Minibinder variants against a Bacteroidales flavodoxin family protein

This site on a flavodoxin family protein from Bacteroidales posed a problem of mixed chemistry. Hydrophobic side chains and an exposed strand edge lay among acidic and basic residues, so a binder had to cover nonpolar surface while accommodating charges of both signs. All structures and binding effects described here were inferred by computation, not measured.

Target sequence: MNKDLRKVVILLAHPNIKGSQANKALIDAVSDIEGVAVFNLYELSEDIAFNVDEWSKIISDASAVIYQFPFYWMSAPSLLKKWQDEVFTHLSKTPAVAGKPLMIVTTTGSEYDAYRSGGRNRFTTDELLRPYQGSAIHSGMAWQTPIVVYGMGTADAGKNIAEGANSYKQRIEMLINSSNAGNNW

Starting minibinder, 94 residues: MSEEELLKELKEKAEEVIKKLKKNPKVSKAEVYVDDKGNLIMKVRPKGKKIDLHLIVYVYFLLGDHGIVKKTMSFEDDEEGRRVAKMKLTPEKK

Computed backbone of the complex, before any changes:
């Protein structure tokens, strides 16, 4: 490994993390892993606009970036989009992000089978996350396979959270140990 | 160096940072302690309800300036229900 210390920044976009069943459990599972820094966009006292210089320091220090959010209306909560428009715009194709892994961790109310071509939500989560994949590739980041924890509105919620938390831990360990961990996406 | 000596050195560095933070007008409380698992934990409580990004970025990189590179960062409630930045600090083994 060419880097002695790898850092992973989790941009958590959750309007009410203390009231979250899944997203809180996922964060609790990984927040004590060495090199992990968690920033919940909804808990920060930033004014009308995000501070690009401060965020540039945070992102430049990271070896990998994770967007974590509940799946709201087939996407992320609005503050993540605002962050992309105001901060990511200035970091795209710069050394701050170039070549760095980007991974999404998201949670859904509906079960896996709802997110199939024949399911009631019509589209897979891969299809619905395509704009994030597109922006990551355009910016020069290395897209990683998302972690999607399904079924928070079902009886399987607890089981799915436990499995998702284990996957999350394993994936972060891979990201910390390699700048190109995961896949070719 | 032994693990005990490395942790003592790390704690001394963190205490220097705490001294600076206690003088910061945006900081309500700053502490460092060894938890029941033997981890060195630093907590910073801002004066406001929300966590000031500038303060947290300052603390995070100030630790680095004092030679504390291996660290975590996340937000949690303290015993009084106030939101704090929590950092677990780990010695470098060289």
């Amino acid at each position: 490994m060419n880097k002695d210390l790898r850092k992973v920044v989790i941009l958590l976009a959750h309007p009410n993390i203390k009231g979250s069943q899944a997203n809180k459990a996922l964060i609790d599972a990984v927040s004590d892993i060495e090199g992990v820094a968690v920033f919940n966009l909804y808990e920060l006292s930033e004014d009308i606009a995000f501070n690009v210089d401060e965020w540039s320091k945070i992102i430049s220090d990271a070896s990998a970036v994770i967007y974590q959010f509940p799946f709201y209306w087939m996407s992320a909560p609005s503050l993540l989009k605002k962050w992309q428009d105001e901060v990511f715009t200035h970091l795209s194709k710069t050394p701050a992000v170039a070549g760095k892994p980007l991974m999404i961790v998201t949670t859904t109310g509906s079960e896996y089978d709802a997110y199939r071509s024949g399911g009631r939500n019509r589209f897979t989560t891969d299809e619905l996350l395509r704009p994030y994949q597109g922006s990551a590739i355009h910016s020069g980041m290395a897209w990683q396979t998302p972690i999607v924890v399904y079924g928070m509105g079902t009886a399987d919620a607890g089981k799915n959270i436990a499995e998702g938390a284990n996957s999350y831990k394993q994936r972060i360990e891979m990201l910390i140990n390699s700048s190109n961990a995961g896949n070719n996406w | 160096m032994s693990e005990e000596e490395l942790l003592k050195e790390l704690k001394e560095k963190a205490e220097e940072v705490i001294k600076k933070l206690k003088k910061n007008p945006k900081v309500s409380k700053a502490e460092v302690y060894v938890d029941d698992k033997g981890n060195l934990i630093m907590k910073v409580r801002p004066k406001g309800k929300k966590i000031d990004l500038h303060l947290i970025v300052y603390v995070y990189f100030l630790l680095g300036d004092h030679g504390i590179v291996k660290k975590t960062m996340s937000f949690e409630d303290d015993e009084e229900g106030r939101r704090v930045a929590k950092m677990k600090l780990t010695p470098e083994k060289k």

Each mutant was made from the current lead and compared with it, beginning with the starting design. Mutated positions always belong to the binder.

1. H to D at position 54 changed a residue in the binder's second helix that lay against target E54 and hydrogen-bonded to it. The predicted effect was unfavorable for binding. The mutant could not be placed reliably on the target, but repulsion between neighboring carboxylates was a plausible cause.

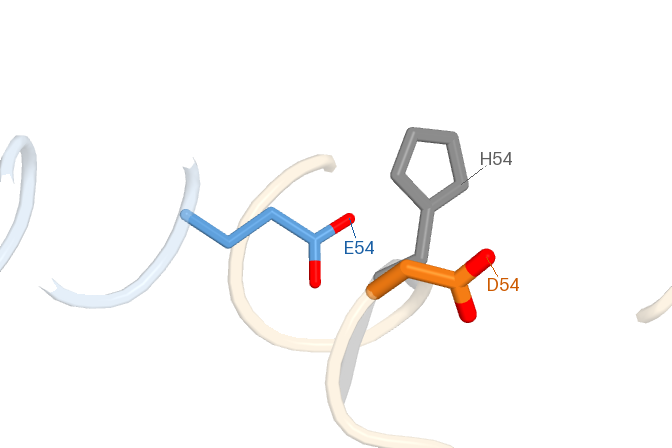
H to D at position 54 beside target E54, with the old side chain gray, the new one orange and the target blue. Throughout, dashed lines are the polar contacts of just the one model drawn; a bond that most other predictions lack is treated as absent in the text.

2. T to Y at position 72, in the third strand, replaced a small residue resting on target D32. The mutant's predicted affinity decreased sharply. No dependable bound structure emerged, so it could only be inferred that the ring was too bulky to sit beside this target loop.

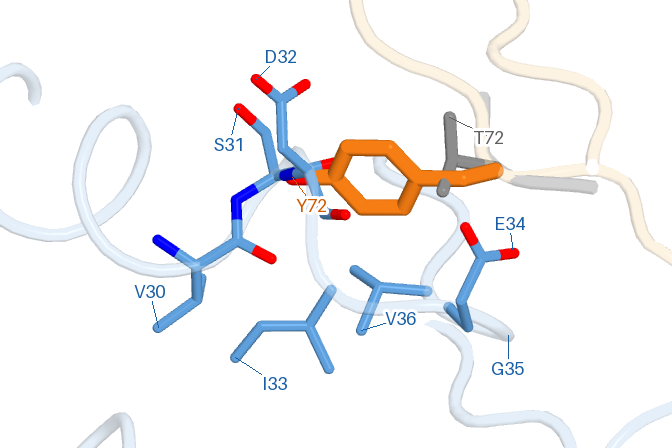
T to Y at position 72, overlaid on the earlier design's pose, with target residues V30 through V36.

3. L to K at position 53 altered a second-helix residue nestled among target F39, L44, E46, E54 and W55. The short version of the prediction: likely much worse binding. The binding mode became uncertain. Despite the nearby acids, this partly aromatic pocket probably could not repay the cost of stripping water from a charged amine.

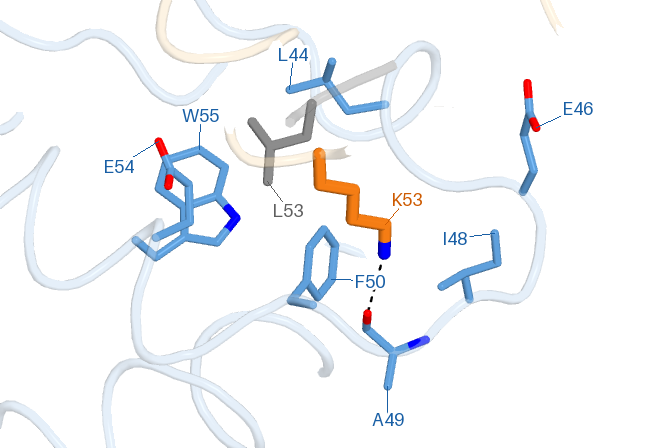
L to K at position 53, with target residues including L44, E46, E54 and W55.

4. D to P at position 52 changed the loop residue just before the second helix, whose backbone hydrogen-bonded to target S45. The mutation was expected to raise affinity, and it was carried forward. Proline only grazed S45, but binder L53 gained a backbone hydrogen bond to that residue, and binder Y60 reached target A37 and D61. Binder I51 and L53 gave up some other contacts. Proline may have stiffened the entry to the helix while removing a negative charge near an acidic target loop.

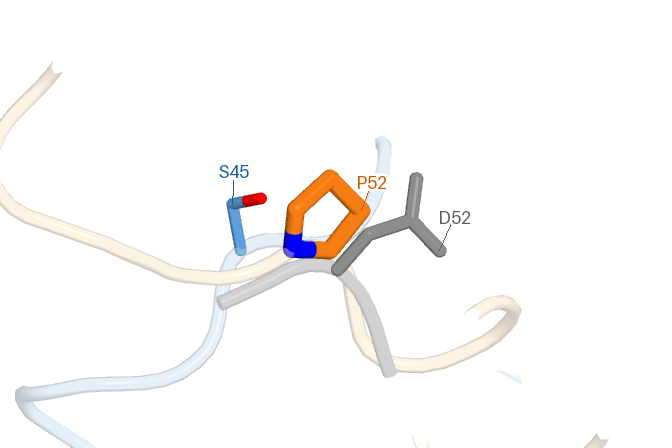
D to P at position 52 beside target S45.

5. F to E at position 61 replaced a second-helix ring that lay across target K57, I58 and D61. With this mutation, the binder was predicted to bind worse. The glutamate formed a salt bridge with K57 but touched neither of the others, and binder Y60 lost its contacts, although binder L53 gained packing. In this background, the new ion pair apparently did not cover the losses.

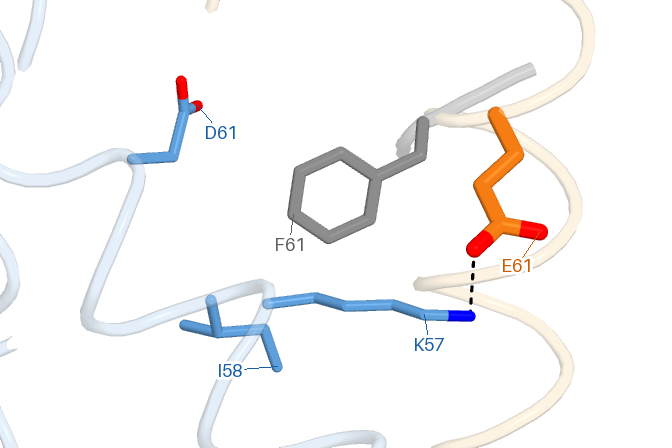
F to E at position 61 with target K57, I58 and D61.

6. R to K at position 83, in the fourth strand, changed a residue that touched target K18 and formed a salt bridge with target E43. The mutant was predicted to keep roughly the affinity of the current lead, and it was not adopted. Lysine left K18 but preserved the bridge, suggesting that either cation could serve.

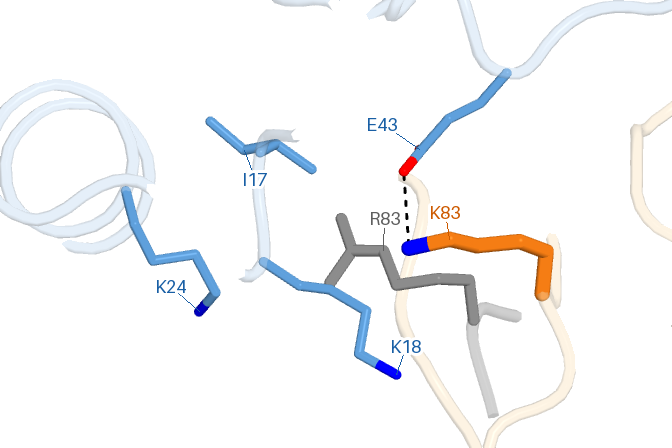
R to K at position 83 with target I17, K18, K24 and E43.

7. R to Q at position 83 put a neutral amide in place of the same arginine, next to target K18 and E43. The computed effect was strongly unfavorable for binding, and no trustworthy complex was obtained. Taken with the lysine mutant, this pointed to the positive charge opposite E43 as the important feature.

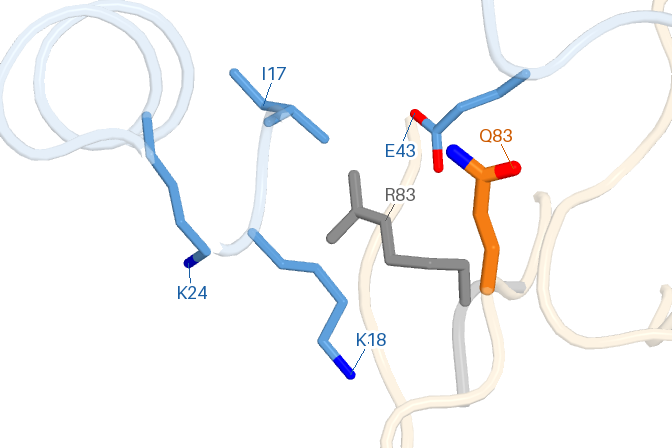
R to Q at position 83, overlaid on the earlier design's pose, with target I17, K18, K24 and E43.

8. K to V at position 70 replaced a third-strand lysine that leaned on target E34. Predicted affinity increased, and this mutant became the current lead. Valine merely brushed target K7. Elsewhere, binder L53, K71 and F75 gained packing against target F39, E34 and N40, respectively, while the L53 backbone bond and the contacts of binder Y60 disappeared. Direct contact did not explain the gain, but valine's preference for strands may have steadied this segment.

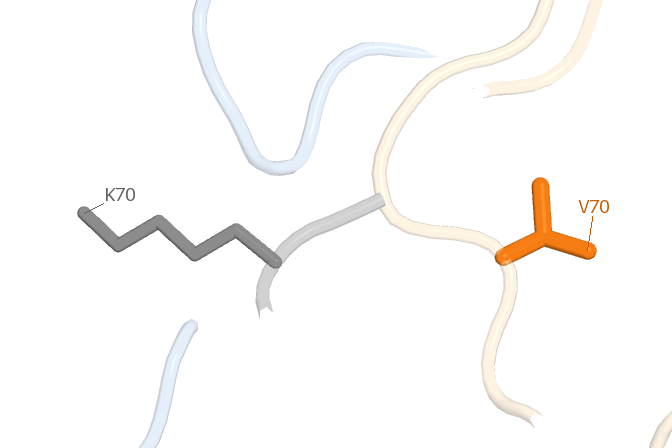
K to V at position 70, with the old binder overlaid on the new pose and no target residue near enough to draw.

9. I to M at position 56 changed a second-helix residue that sat against target F39. In short, the prediction was much worse binding. Methionine made no consistent contact with the target, while binder L53 lost target L44 and binder F75 lost target N40. Hydrophobicity alone seemed insufficient, and the compact, branched shape of isoleucine probably supported the surrounding packing.

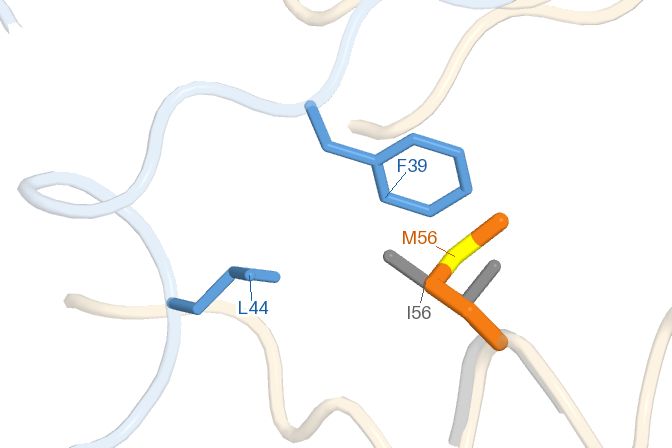
I to M at position 56 with target F39 and L44.

10. I to E at position 56 substituted an acid for that same isoleucine against target F39. The mutation was expected to lower affinity greatly. The modelled complex was too uncertain to interpret, but a carboxylate would probably both fit poorly and lose hydration beside the aromatic ring.

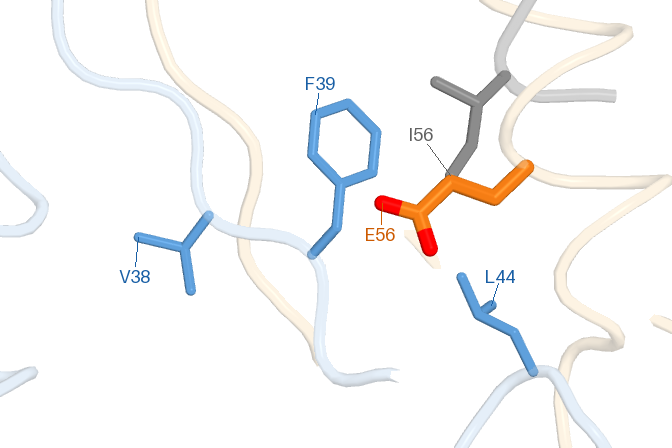
I to E at position 56 with target V38, F39 and L44.

11. F to E at position 61 was tried again, now in a lead that carried V70 and whose F61 had no persistent target contact. With the mutation made here, the binder was predicted to bind better, and it became the current lead. The glutamate again formed a salt bridge with target K57, this time with no contacts lost elsewhere. The contrast with mutant 5 suggested that the bridge paid off only when it displaced no useful packing.

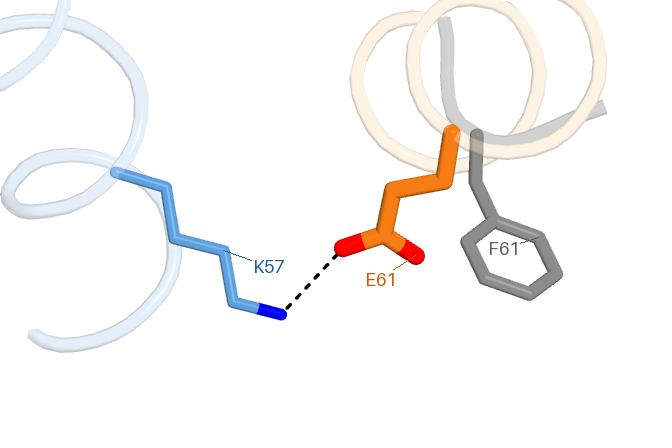
F to E at position 61 beside target K57.

12. E to D at position 61 shortened the acid paired with target K57. The mutant was predicted to retain about the same affinity, and glutamate stayed. Aspartate also reached K57, so charge seemed to matter more than length.

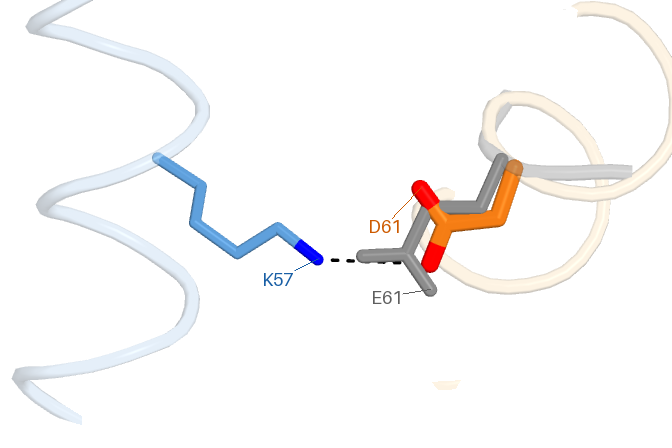
E to D at position 61 beside target K57.

13. H to N at position 54 replaced the histidine hydrogen-bonded to target E54. The computed effect was about neutral for binding, and histidine was retained. Asparagine still touched E54, but without the hydrogen bonding. That bonding therefore looked dispensable, which supported charge repulsion as the explanation for mutant 1.

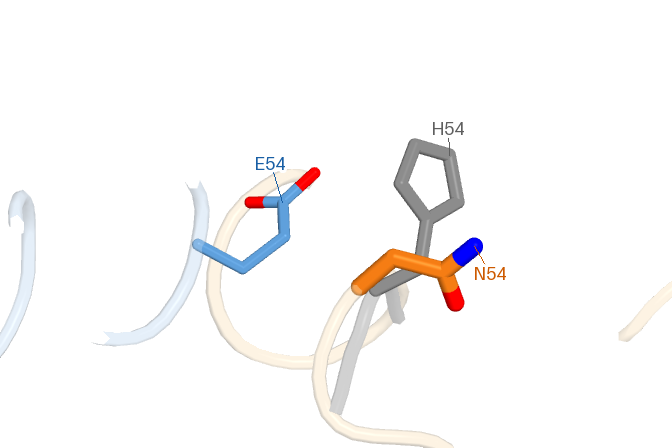
H to N at position 54 beside target E54.

14. K to H at position 93, in the binder's tail, changed a lysine that hydrogen-bonded to the backbone of target K3 and formed a salt bridge with target D4. Predicted affinity was essentially maintained, and the current lead stood. Histidine made only glancing contact with target N2. The lost interactions had joined two chain ends, where mobility and exposure to water probably made them worth little.

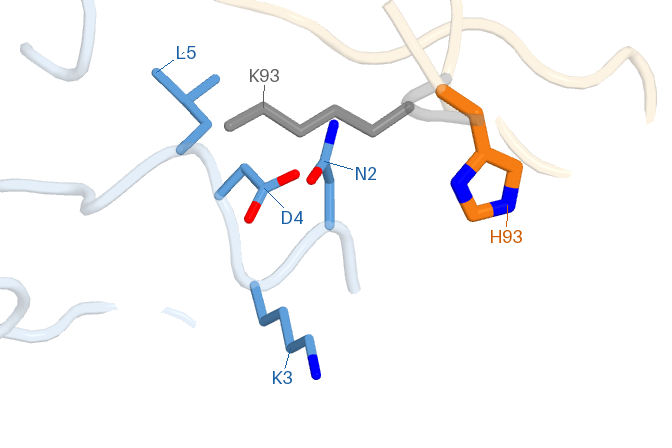
K to H at position 93 with target N2, K3, D4 and L5.

15. F to I at position 75 replaced a third-strand ring in contact with target N40, E43 and L44. The prediction, in brief: likely worse binding. Isoleucine kept E43 and L44 but missed N40, and binder S74 and R83 lost their packing against target V38 and K18, respectively. The smaller side chain apparently could not cover the same surface as the flat ring.

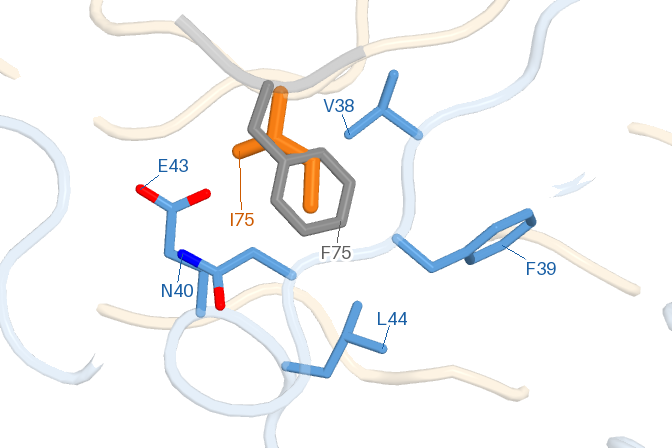
F to I at position 75 with target V38, F39, N40, E43 and L44.

16. K to Q at position 71 changed a third-strand lysine that lay along target E34, formed a salt bridge with it and shared a backbone hydrogen bond with target G35. The mutation was expected to leave affinity largely intact, and it was not carried forward. Glutamine preserved the packing and the backbone bond, and its hydrogen bond to E34 seemed an adequate substitute for the ion pair.

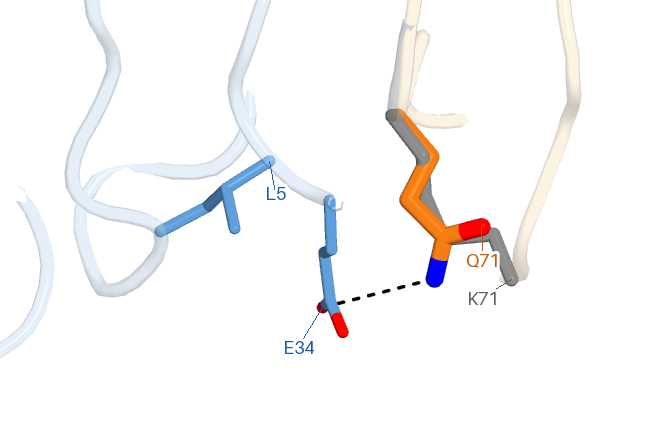
K to Q at position 71 with target L5 and E34.

17. M to V at position 73 altered a third-strand residue whose backbone paired with target V36 and V38 and which also contacted target A37 and F39. With valine there, the binder was predicted to bind far worse. The backbone bonds and the A37 contact survived, but the F39 contact did not, and binder S74 and F75 also lost packing. Valine was probably too short to reach the ring, however well it suited a strand.

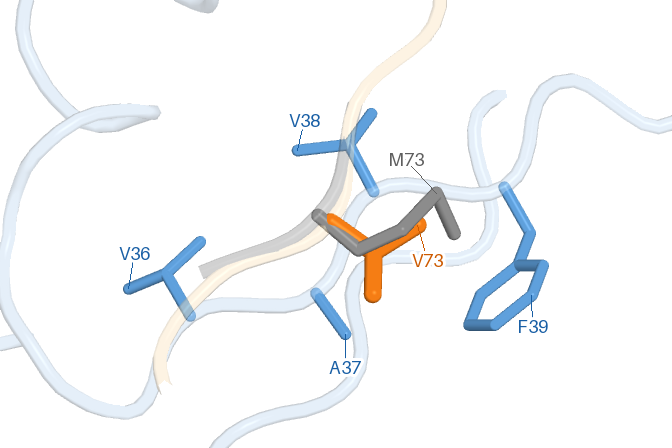
M to V at position 73 with target V36, A37, V38 and F39.

The best design overall was mutant 11, which combined D to P at position 52, K to V at position 70 and F to E at position 61. It was predicted to bind far better than the starting design, and its interface was modelled with confidence.

Final sequence: MSEEELLKELKEKAEEVIKKLKKNPKVSKAEVYVDDKGNLIMKVRPKGKKIPLHLIVYVYELLGDHGIVVKTMSFEDDEEGRRVAKMKLTPEKK

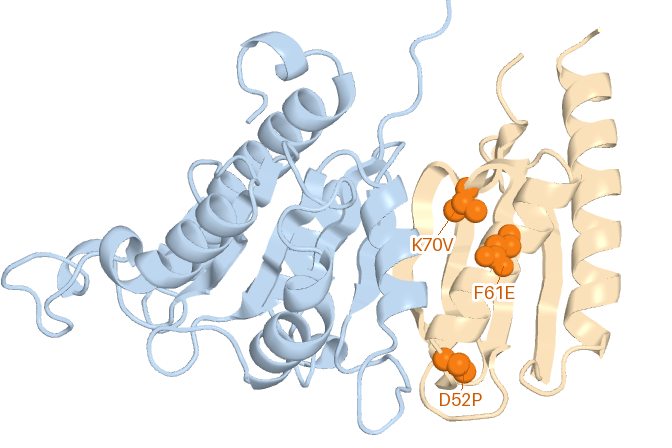
The whole final complex, with the target pale blue, the binder pale orange and the side chains that differ from the start as orange spheres.

The predictions favored a binder that paired its third strand with the target backbone from G35 to V38 and fitted hydrophobic side chains around target F39 and L44. Binder L53, I56, M73 and F75 carried that packing, and shape appeared to count: leucine in the pocket, branched isoleucine and long methionine against F39, and a broad ring against L44. Around this center, the predictions favored arginine or lysine at binder position 83 opposite target E43, and either acid at position 61 opposite target K57, provided that it cost no packing. Proline at position 52 and valine at position 70 helped while scarcely touching the target, possibly by shaping the binder's backbone.

Binder positions 54, 71 and 93 tolerated asparagine, glutamine and histidine, respectively. The predictions argued against charge at positions 53 and 56, flexible methionine at 56, smaller branched residues at 73 and 75, a bulky ring at 72, an acid at 54 and loss of the positive charge at 83.